# Mutating a minibinder against a Flavobacterium plasmid stabilization protein

The target is a plasmid stabilization protein from Flavobacterium.

Target sequence: MRYNFYFSPLAEKKLIQLLNYLIEEWSVKVKDNFKQILDEKLDQVSLYPYSCIKSTDFFNLYLCIVTKQTSFLYRIKNDEIEVVTVFDNRSSFKSITKEIRKYYGRI

Starting binder: SEEMARRRILIAFAYVQSEYSAKVIKAKSDEEIERHKAEFHEKMREAAEELKKTFDADIVEELLQEKLAAFDEWVEQVKAKKAAQ

The predicted pose of the binder on its target:
Amino acid sequence: MRYNFYFSPLAEKKLIQLLNYLIEEWSVKVKDNFKQILDEKLDQVSLYPYSCIKSTDFFNLYLCIVTKQTSFLYRIKNDEIEVVTVFDNRSSFKSITKEIRKYYGRI
Amino acid sequence: SEEMARRRILIAFAYVQSEYSAKVIKAKSDEEIERHKAEFHEKMREAAEELKKTFDADIVEELLQEKLAAFDEWVEQVKAKKAAQ
């Protein structure tokens, strides 16, 4: 069974920023290659939601490596996958946490 | 900080798991799956030894054992899913 997925507002914003960065600093071809890899990872997670490592930093979030530079965090709820954020693999824990709390509030 | 250390350790282990999760999913037999699981364990222990050069050994070992156990459990779920097809 395939899980449906959707991007949170934060994840969508981060993805758009990343795609624009790839086009501007590299090329459309580099952006297209990243998008293809991202789509393949989303397909894998849709079929195998538990194939990625479970984060110890965020309750019930999983970490999917897309490239050496980029990952996304997602959660599984109601047979759906919510992509919570997209981030650079070198980003600090504080930075990622601050952005998530800003969009999802305190909890 | 300890939180930053755990984050960097998790990322390193995630690279290894990403590779071997894909291999397990594509595998055509339980024997092949078991070979990928064994190699995953080897690569994770290699990564853990390298991480201990920078990070607290107890923290690295705790996370290593947790992630090995979770991967083994997931592998059994994959074998069951493939057998039901």
């Amino acid at each position: 069974m395939r899980y449906n997925f959707y991007f949170s507002p934060l994840a969508e914003k981060k993805l758009i920023q990343l795609l624009n960065y790839l086009i501007e600093e590299w090329s459309v071809k580099v952006k297209d290659n990243f998008k293809q890899i991202l789509d393949e990872k989303l397909d894998q997670v849709s079929l195998y939601p538990y194939s990625c490592i479970k984060s110890t930093d965020f309750f019930n979030l999983y970490l999917c490596i897309v490239t050496k530079q980029t990952s996304f965090l997602y959660r599984i709820k109601n047979d759906e996958i919510e992509v919570v954020t997209v981030f650079d693999n070198r980003s600090s824990f504080k930075s990622i946490t601050k952005e998530i709390r800003k969009y999802y509030g305190r909890i | 900080s300890e939180e930053m250390a755990r984050r960097r350790i998790l990322i390193a282990f995630a690279y290894v798991q990403s590779e071997y999760s894909a291999k397990v999913i594509k595998a055509k037999s339980d024997e092949e799956i078991e070979r990928h699981k064994a190699e995953f364990h080897e690569k994770m222990r290699e990564a853990a030894e390298e991480l201990k050069k920078t990070f607290d050994a107890d923290i690295v070992e705790e996370l290593l054992q947790e992630k090995l156990a979770a991967f083994d459990e997931w592998v059994e779920q994959v074998k069951a899913k493939k057998a039901a097809q």

Every structure here is a computer model, and every effect on binding is predicted from those models rather than measured.

## R8T

Problem: What happens when the long, charged R8 in the binder's first helix becomes threonine?

Solution: The mutant is predicted to bind worse, so the starting design remains the incumbent. Neither side chain holds a steady target contact, though binder A14 loses its packing against target L63. Threonine's poorer fit to helices may contribute.

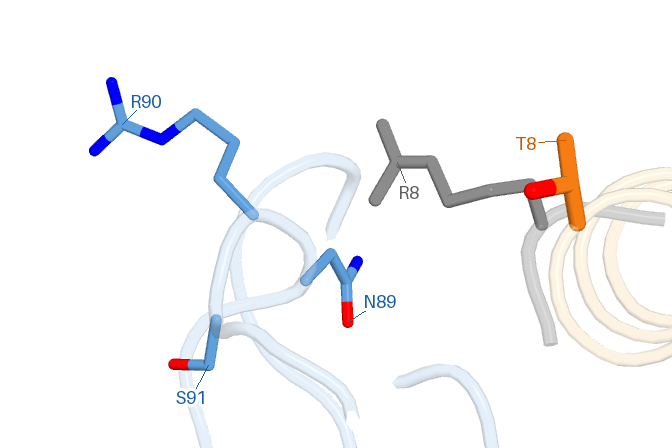
R8T near target N89, R90 and S91, with the old side chain gray, the new one orange and target residues blue. Throughout, dashed lines are the polar contacts of just the one model drawn; the text goes by what most predictions agree on, which may be fewer bonds.

## M4E

Problem: Does an acid serve better than methionine near the start of helix 1?

Solution: M4E is predicted to strengthen binding greatly and becomes the incumbent. M4 has no lasting partner, whereas E4 rests against target S92 and F93 and hydrogen-bonds to the backbone of target F93 and K94. A carboxylate suits exposed backbone NH groups, which probably explains the gain.

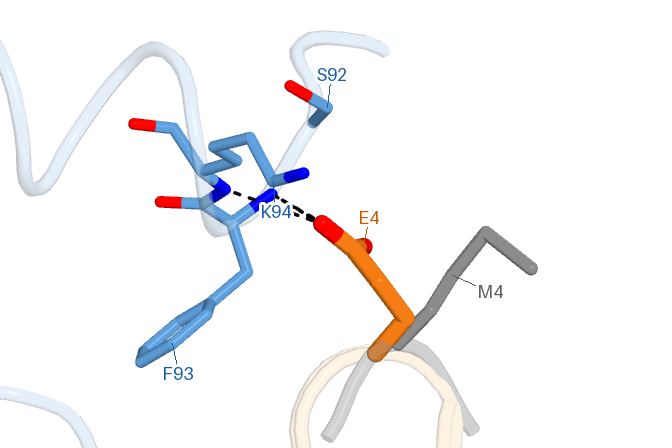
M4E beside target S92, F93 and K94.

## A14W/K67I

Problem: What follows from a tryptophan in helix 1 together with an isoleucine in helix 3?

Solution: Predicted binding is far worse, and the mutant cannot be placed reliably on the target. In the incumbent, A14 lies against target I53 and I65, while K67 touches target I53 and hydrogen-bonds to the backbone of target K54. Crowding or the lost bond could be responsible, but the pair does not separate them.

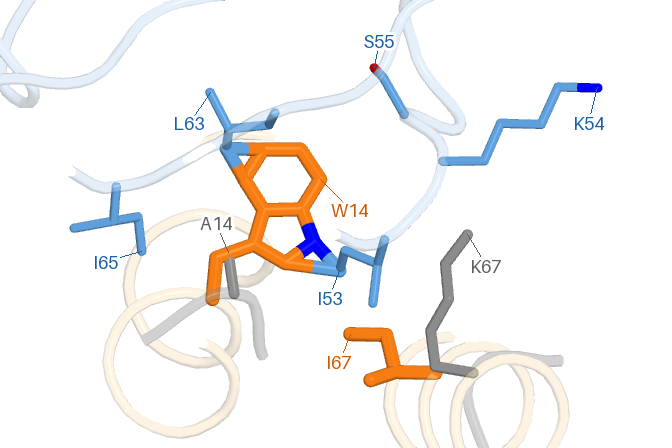
A14W/K67I with target I53, K54, S55, L63 and I65.

## E4L

Problem: How does leucine compare with glutamate at binder position 4?

Solution: It is predicted to weaken binding sharply, and E4 stays. The contacts with target S92, F93 and K94 vanish, and binder Y15 no longer packs against target K68. Like methionine, leucine finds no stable partner, suggesting that this site rewards hydrogen bonding over hydrophobicity.

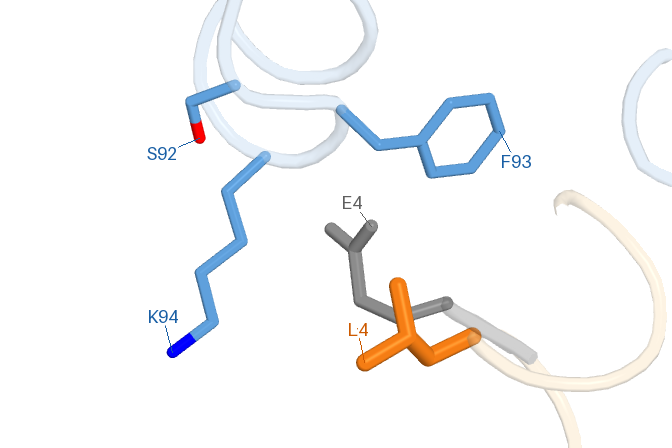
E4L beside target S92, F93 and K94.

## S18V

Problem: What if S18, in the binder's first helix, becomes valine?

Solution: The mutant is predicted to bind far worse and is dropped. S18 hydrogen-bonds to target K41 and sits against target I65; with valine, no dependable binding arrangement emerges. Valine lacks the hydroxyl, and its branch may also crowd the site.

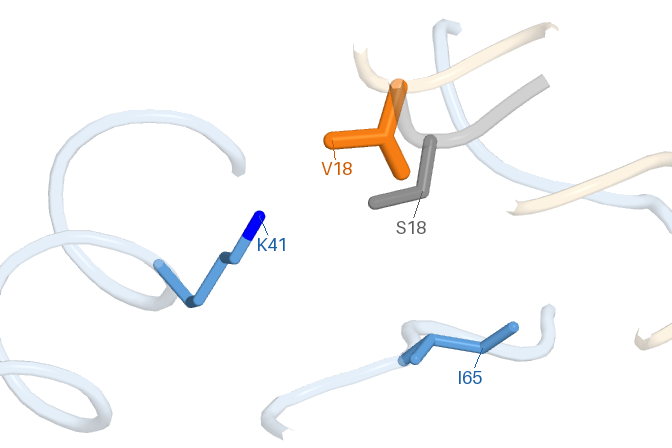
S18V with target K41 and I65.

## A38K/Q77M

Problem: How does the binder fare with a lysine in helix 2 and a methionine in helix 3?

Solution: It is predicted to bind better, and both mutations enter the incumbent. Q77 only grazes target Y50, whereas M77 packs against it, as a flexible nonpolar chain readily does with an aromatic ring. Binder position 38 has no persistent target contact before or after. Neither mutation is tested alone, so neither can claim the gain.

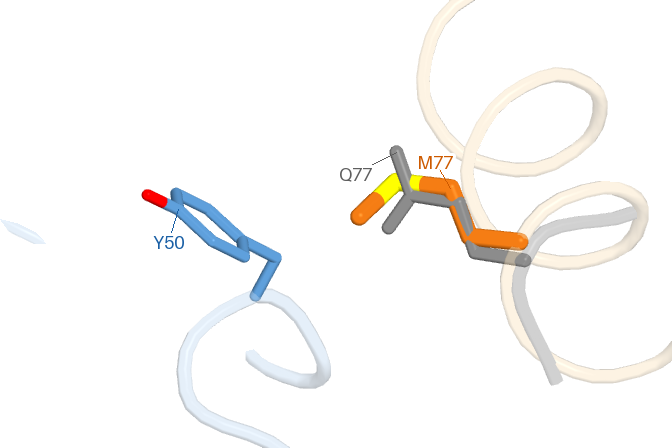
Q77M beside target Y50.

## L10H

Problem: What does histidine do in place of L10 in the binder's first helix?

Solution: It is predicted to weaken binding greatly, so L10 remains. Leucine lies against target I53 and S55, but the histidine mutant has no trustworthy placement. A rigid, polar ring may fit poorly against this strand.

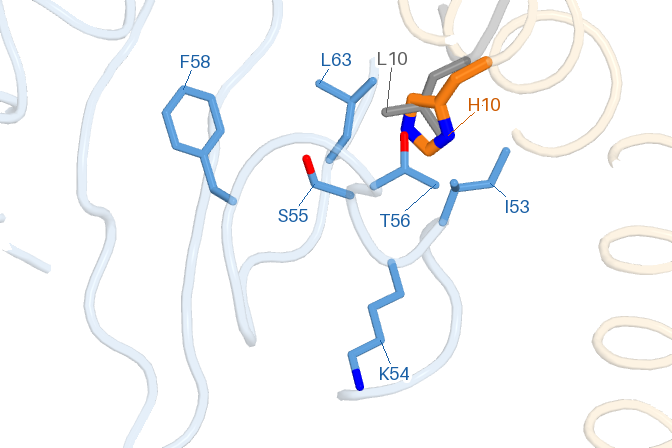
L10H with target I53, K54, S55, T56, F58 and L63.

## R7F

Problem: Is an aromatic ring preferable to arginine at position 7 of helix 1?

Solution: R7F is predicted to bind better and becomes the incumbent. R7 touches target F58 and F93 and hydrogen-bonds to the backbone of target N89 and S91. F7 gives up those bonds, keeps the packing and adds target F87, S92 and I96. This largely hydrophobic cluster plausibly prefers a ring to a charge. Binder R8 also picks up a bond to the backbone of target S91.

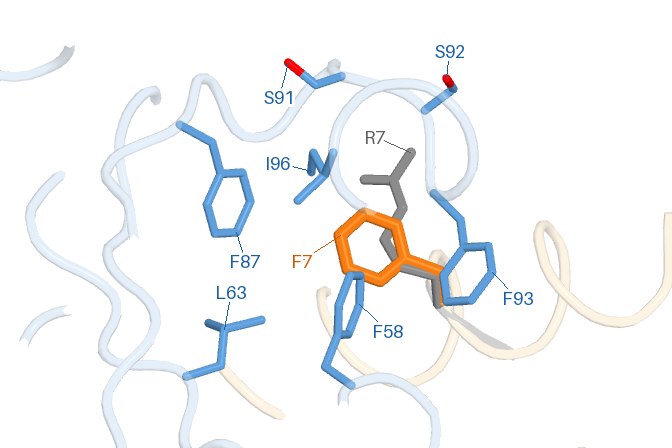
R7F among target F58, L63, F87, S91, S92, F93 and I96.

## E3F

Problem: What about phenylalanine one turn earlier, at binder position 3?

Solution: Predicted binding is about the same, and the incumbent stands. E3 already leans on target F93; F3 does too and also reaches target D57, as does binder R6. An acid is an indifferent partner for a ring, which may be why the added contact brings no clear benefit.

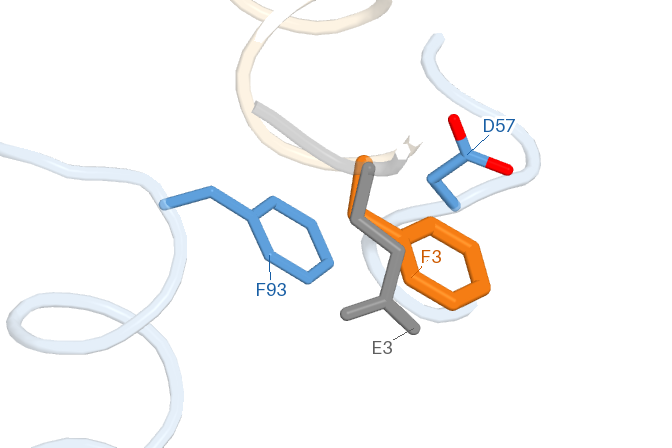
E3F beside target D57 and F93.

## A14R/Q17T

Problem: What results from lengthening residue 14 and shortening residue 17 in helix 1?

Solution: The pair is predicted to bind far worse and is discarded. R14 trades alanine's packing against target I53 and I65 for target L63 and N89, and hydrogen-bonds to target S71 and N89. T17 still touches target I53 but loses glutamine's bond to the backbone of target S51. Binder F7 parts from target S92, while binder Y15 loses its packing against target K68 and its bond to target N89. Arginine may displace its neighbors, though threonine could share the blame.

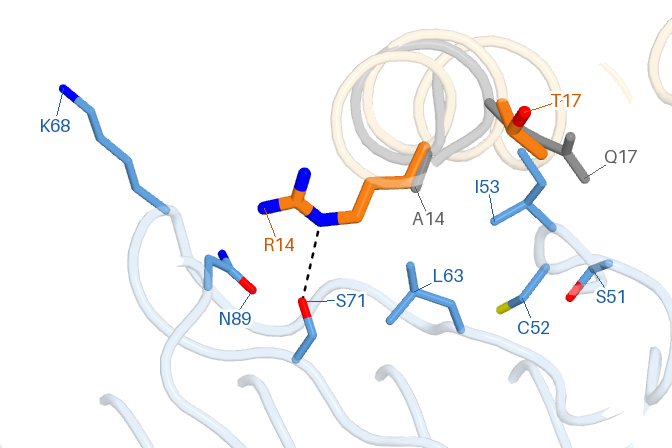
A14R/Q17T with target S51, C52, I53, L63, K68, S71 and N89.

## L10N

Problem: How does asparagine, polar but similar to leucine in shape, do at binder position 10?

Solution: The mutation is predicted to weaken binding and is not kept. N10 hydrogen-bonds to target D57, which binder F7 now also touches, but the packing against target I53 and S55 disappears. The new bond apparently does not repay leaving the strand.

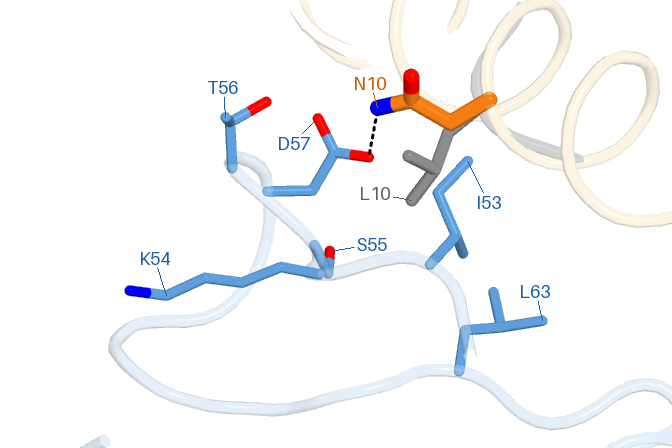
L10N with target I53, K54, S55, T56, D57 and L63.

## S21N

Problem: What changes when S21, farther along the binder's first helix, grows into asparagine?

Solution: This mutant is predicted to bind worse, leaving the incumbent in place. Both residues touch target S51 and hydrogen-bond to its backbone, so the contacts do not explain the difference.

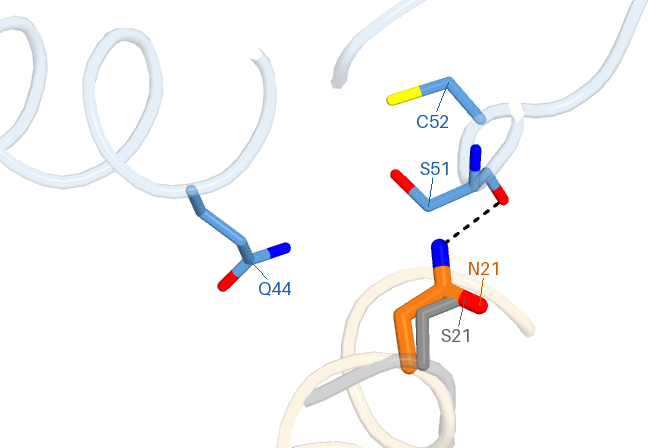
S21N beside target Q44, S51 and C52.

## S21A

Problem: And if the same serine shrinks to alanine?

Solution: Predicted binding hardly changes, and S21 is retained. A21 loses the hydrogen bond and only brushes target Q44 and S51. Taken with S21N, this suggests that small size matters more here than the bond.

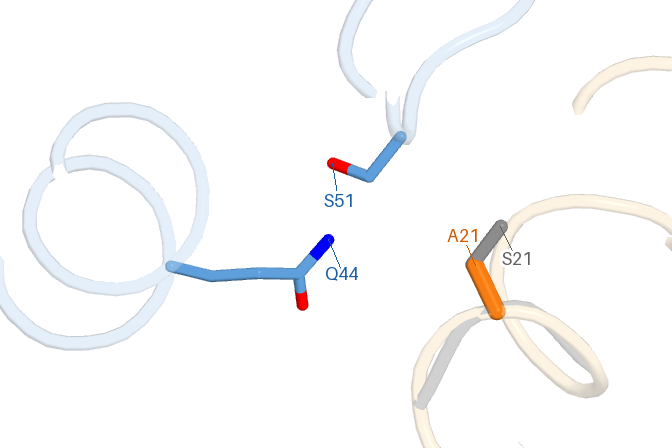
S21A beside target Q44 and S51.

## Y15F

Problem: What is the effect of removing the hydroxyl from binder Y15 in helix 1?

Solution: The mutant is predicted to bind about equally well, so Y15 stays. F15 loses the hydrogen bonds to target N89 and the backbone of target K68, yet still lies against target I65 and K68. The ring seems to matter more than its hydroxyl.

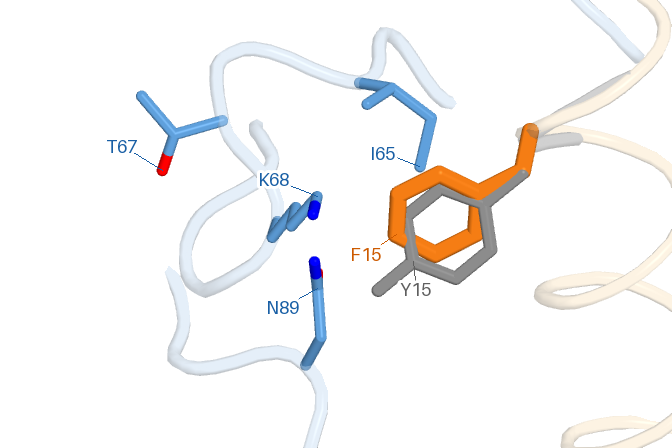
Y15F with target I65, T67, K68 and N89.

## I25H

Problem: How does histidine compare with binder I25, late in helix 1?

Solution: It is predicted to weaken binding severely and is set aside. I25 packs against target Q44 and Y48, and H25 keeps only the latter. In helix 3, binder M77 loses target Y50 and binder K81 loses target Y48. Isoleucine may therefore help seat both helices against these tyrosines.

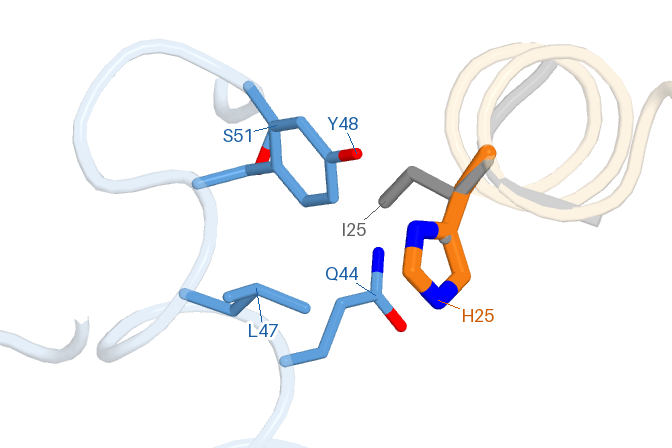
I25H with target Q44, L47, Y48 and S51.

## L10E

Problem: What does a negative charge do at binder position 10?

Solution: Predicted binding is essentially unchanged, and the incumbent keeps leucine. E10 loses target I53 but stays against target S55 and hydrogen-bonds to the side chain and backbone of target T56. Binder E3 and R6 gain contacts with target D57 and T56, respectively. Unlike histidine or asparagine, glutamate may have the reach and flexibility to make up for lost packing.

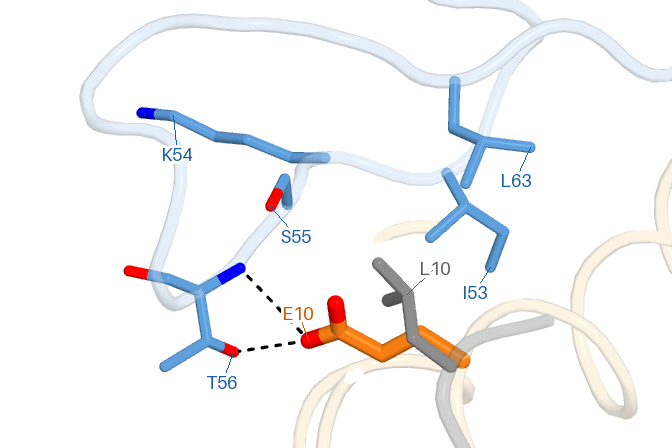
L10E with target I53, K54, S55, T56 and L63.

## E3L/M77I

Problem: What comes of pairing leucine in helix 1 with isoleucine in helix 3?

Solution: The mutant is predicted to bind much as before, and neither mutation is adopted. L3 keeps the contact with target F93 and adds target D57, while I77 loses methionine's hold on target Y50. Either the effects cancel or both are small.

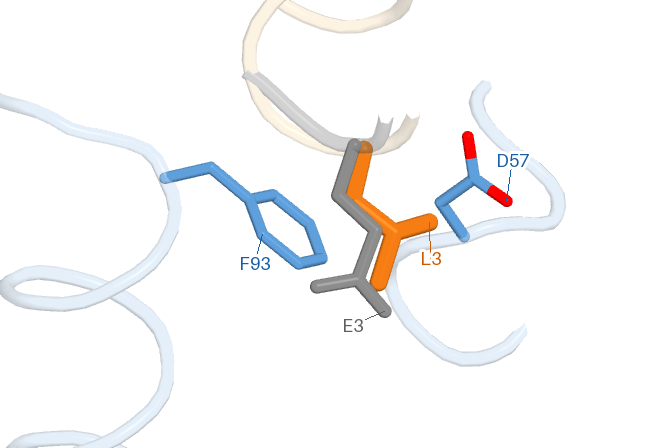
E3L beside target D57 and F93.

## M4E/R7F/A38K/Q77M

The incumbent with these mutations is the best design overall. It is predicted to bind far better than the start, with a confidently modelled interface.

Final binder: SEEEARFRILIAFAYVQSEYSAKVIKAKSDEEIERHKKEFHEKMREAAEELKKTFDADIVEELLQEKLAAFDEWVEMVKAKKAAQ

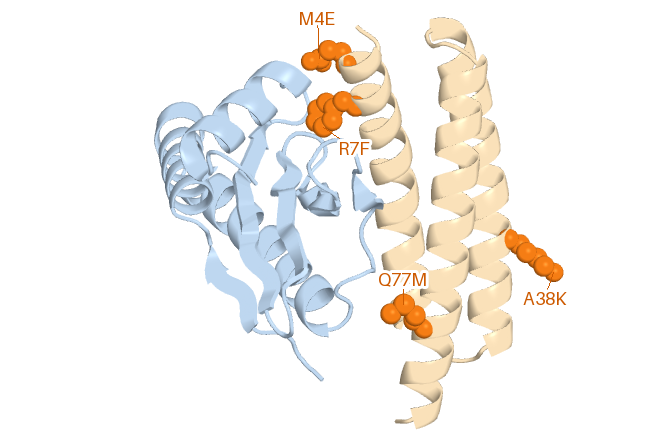
The final complex, with the target pale blue, the binder pale orange and the side chains of M4E/R7F/A38K/Q77M as orange spheres.

## What does this target want from a binder?

The predictions favor an interface carried mainly by binder helix 1. Near its start, they favor glutamate at position 4 to bond with the backbone of target F93 and K94, and phenylalanine at 7 for the cluster of target F58, F87, F93 and I96. Farther along, they favor leucine or glutamate at 10, serine at 18 facing target K41, a small residue at 21 and isoleucine at 25 against target Q44 and Y48. Tyrosine and phenylalanine serve alike at 15.

In helix 3, binder W74, M77, V78 and K81 cover the patch around target Y48 and Y50, although M77 is supported only in combination with K38.

The predictions disfavor methionine or leucine at binder position 4, threonine at 8, histidine or asparagine at 10, valine at 18, asparagine at 21 and histidine at 25. Bulk at 14 also looks risky, though that evidence comes only from double mutants. Extra hydrophobicity at 3 brings no clear predicted gain.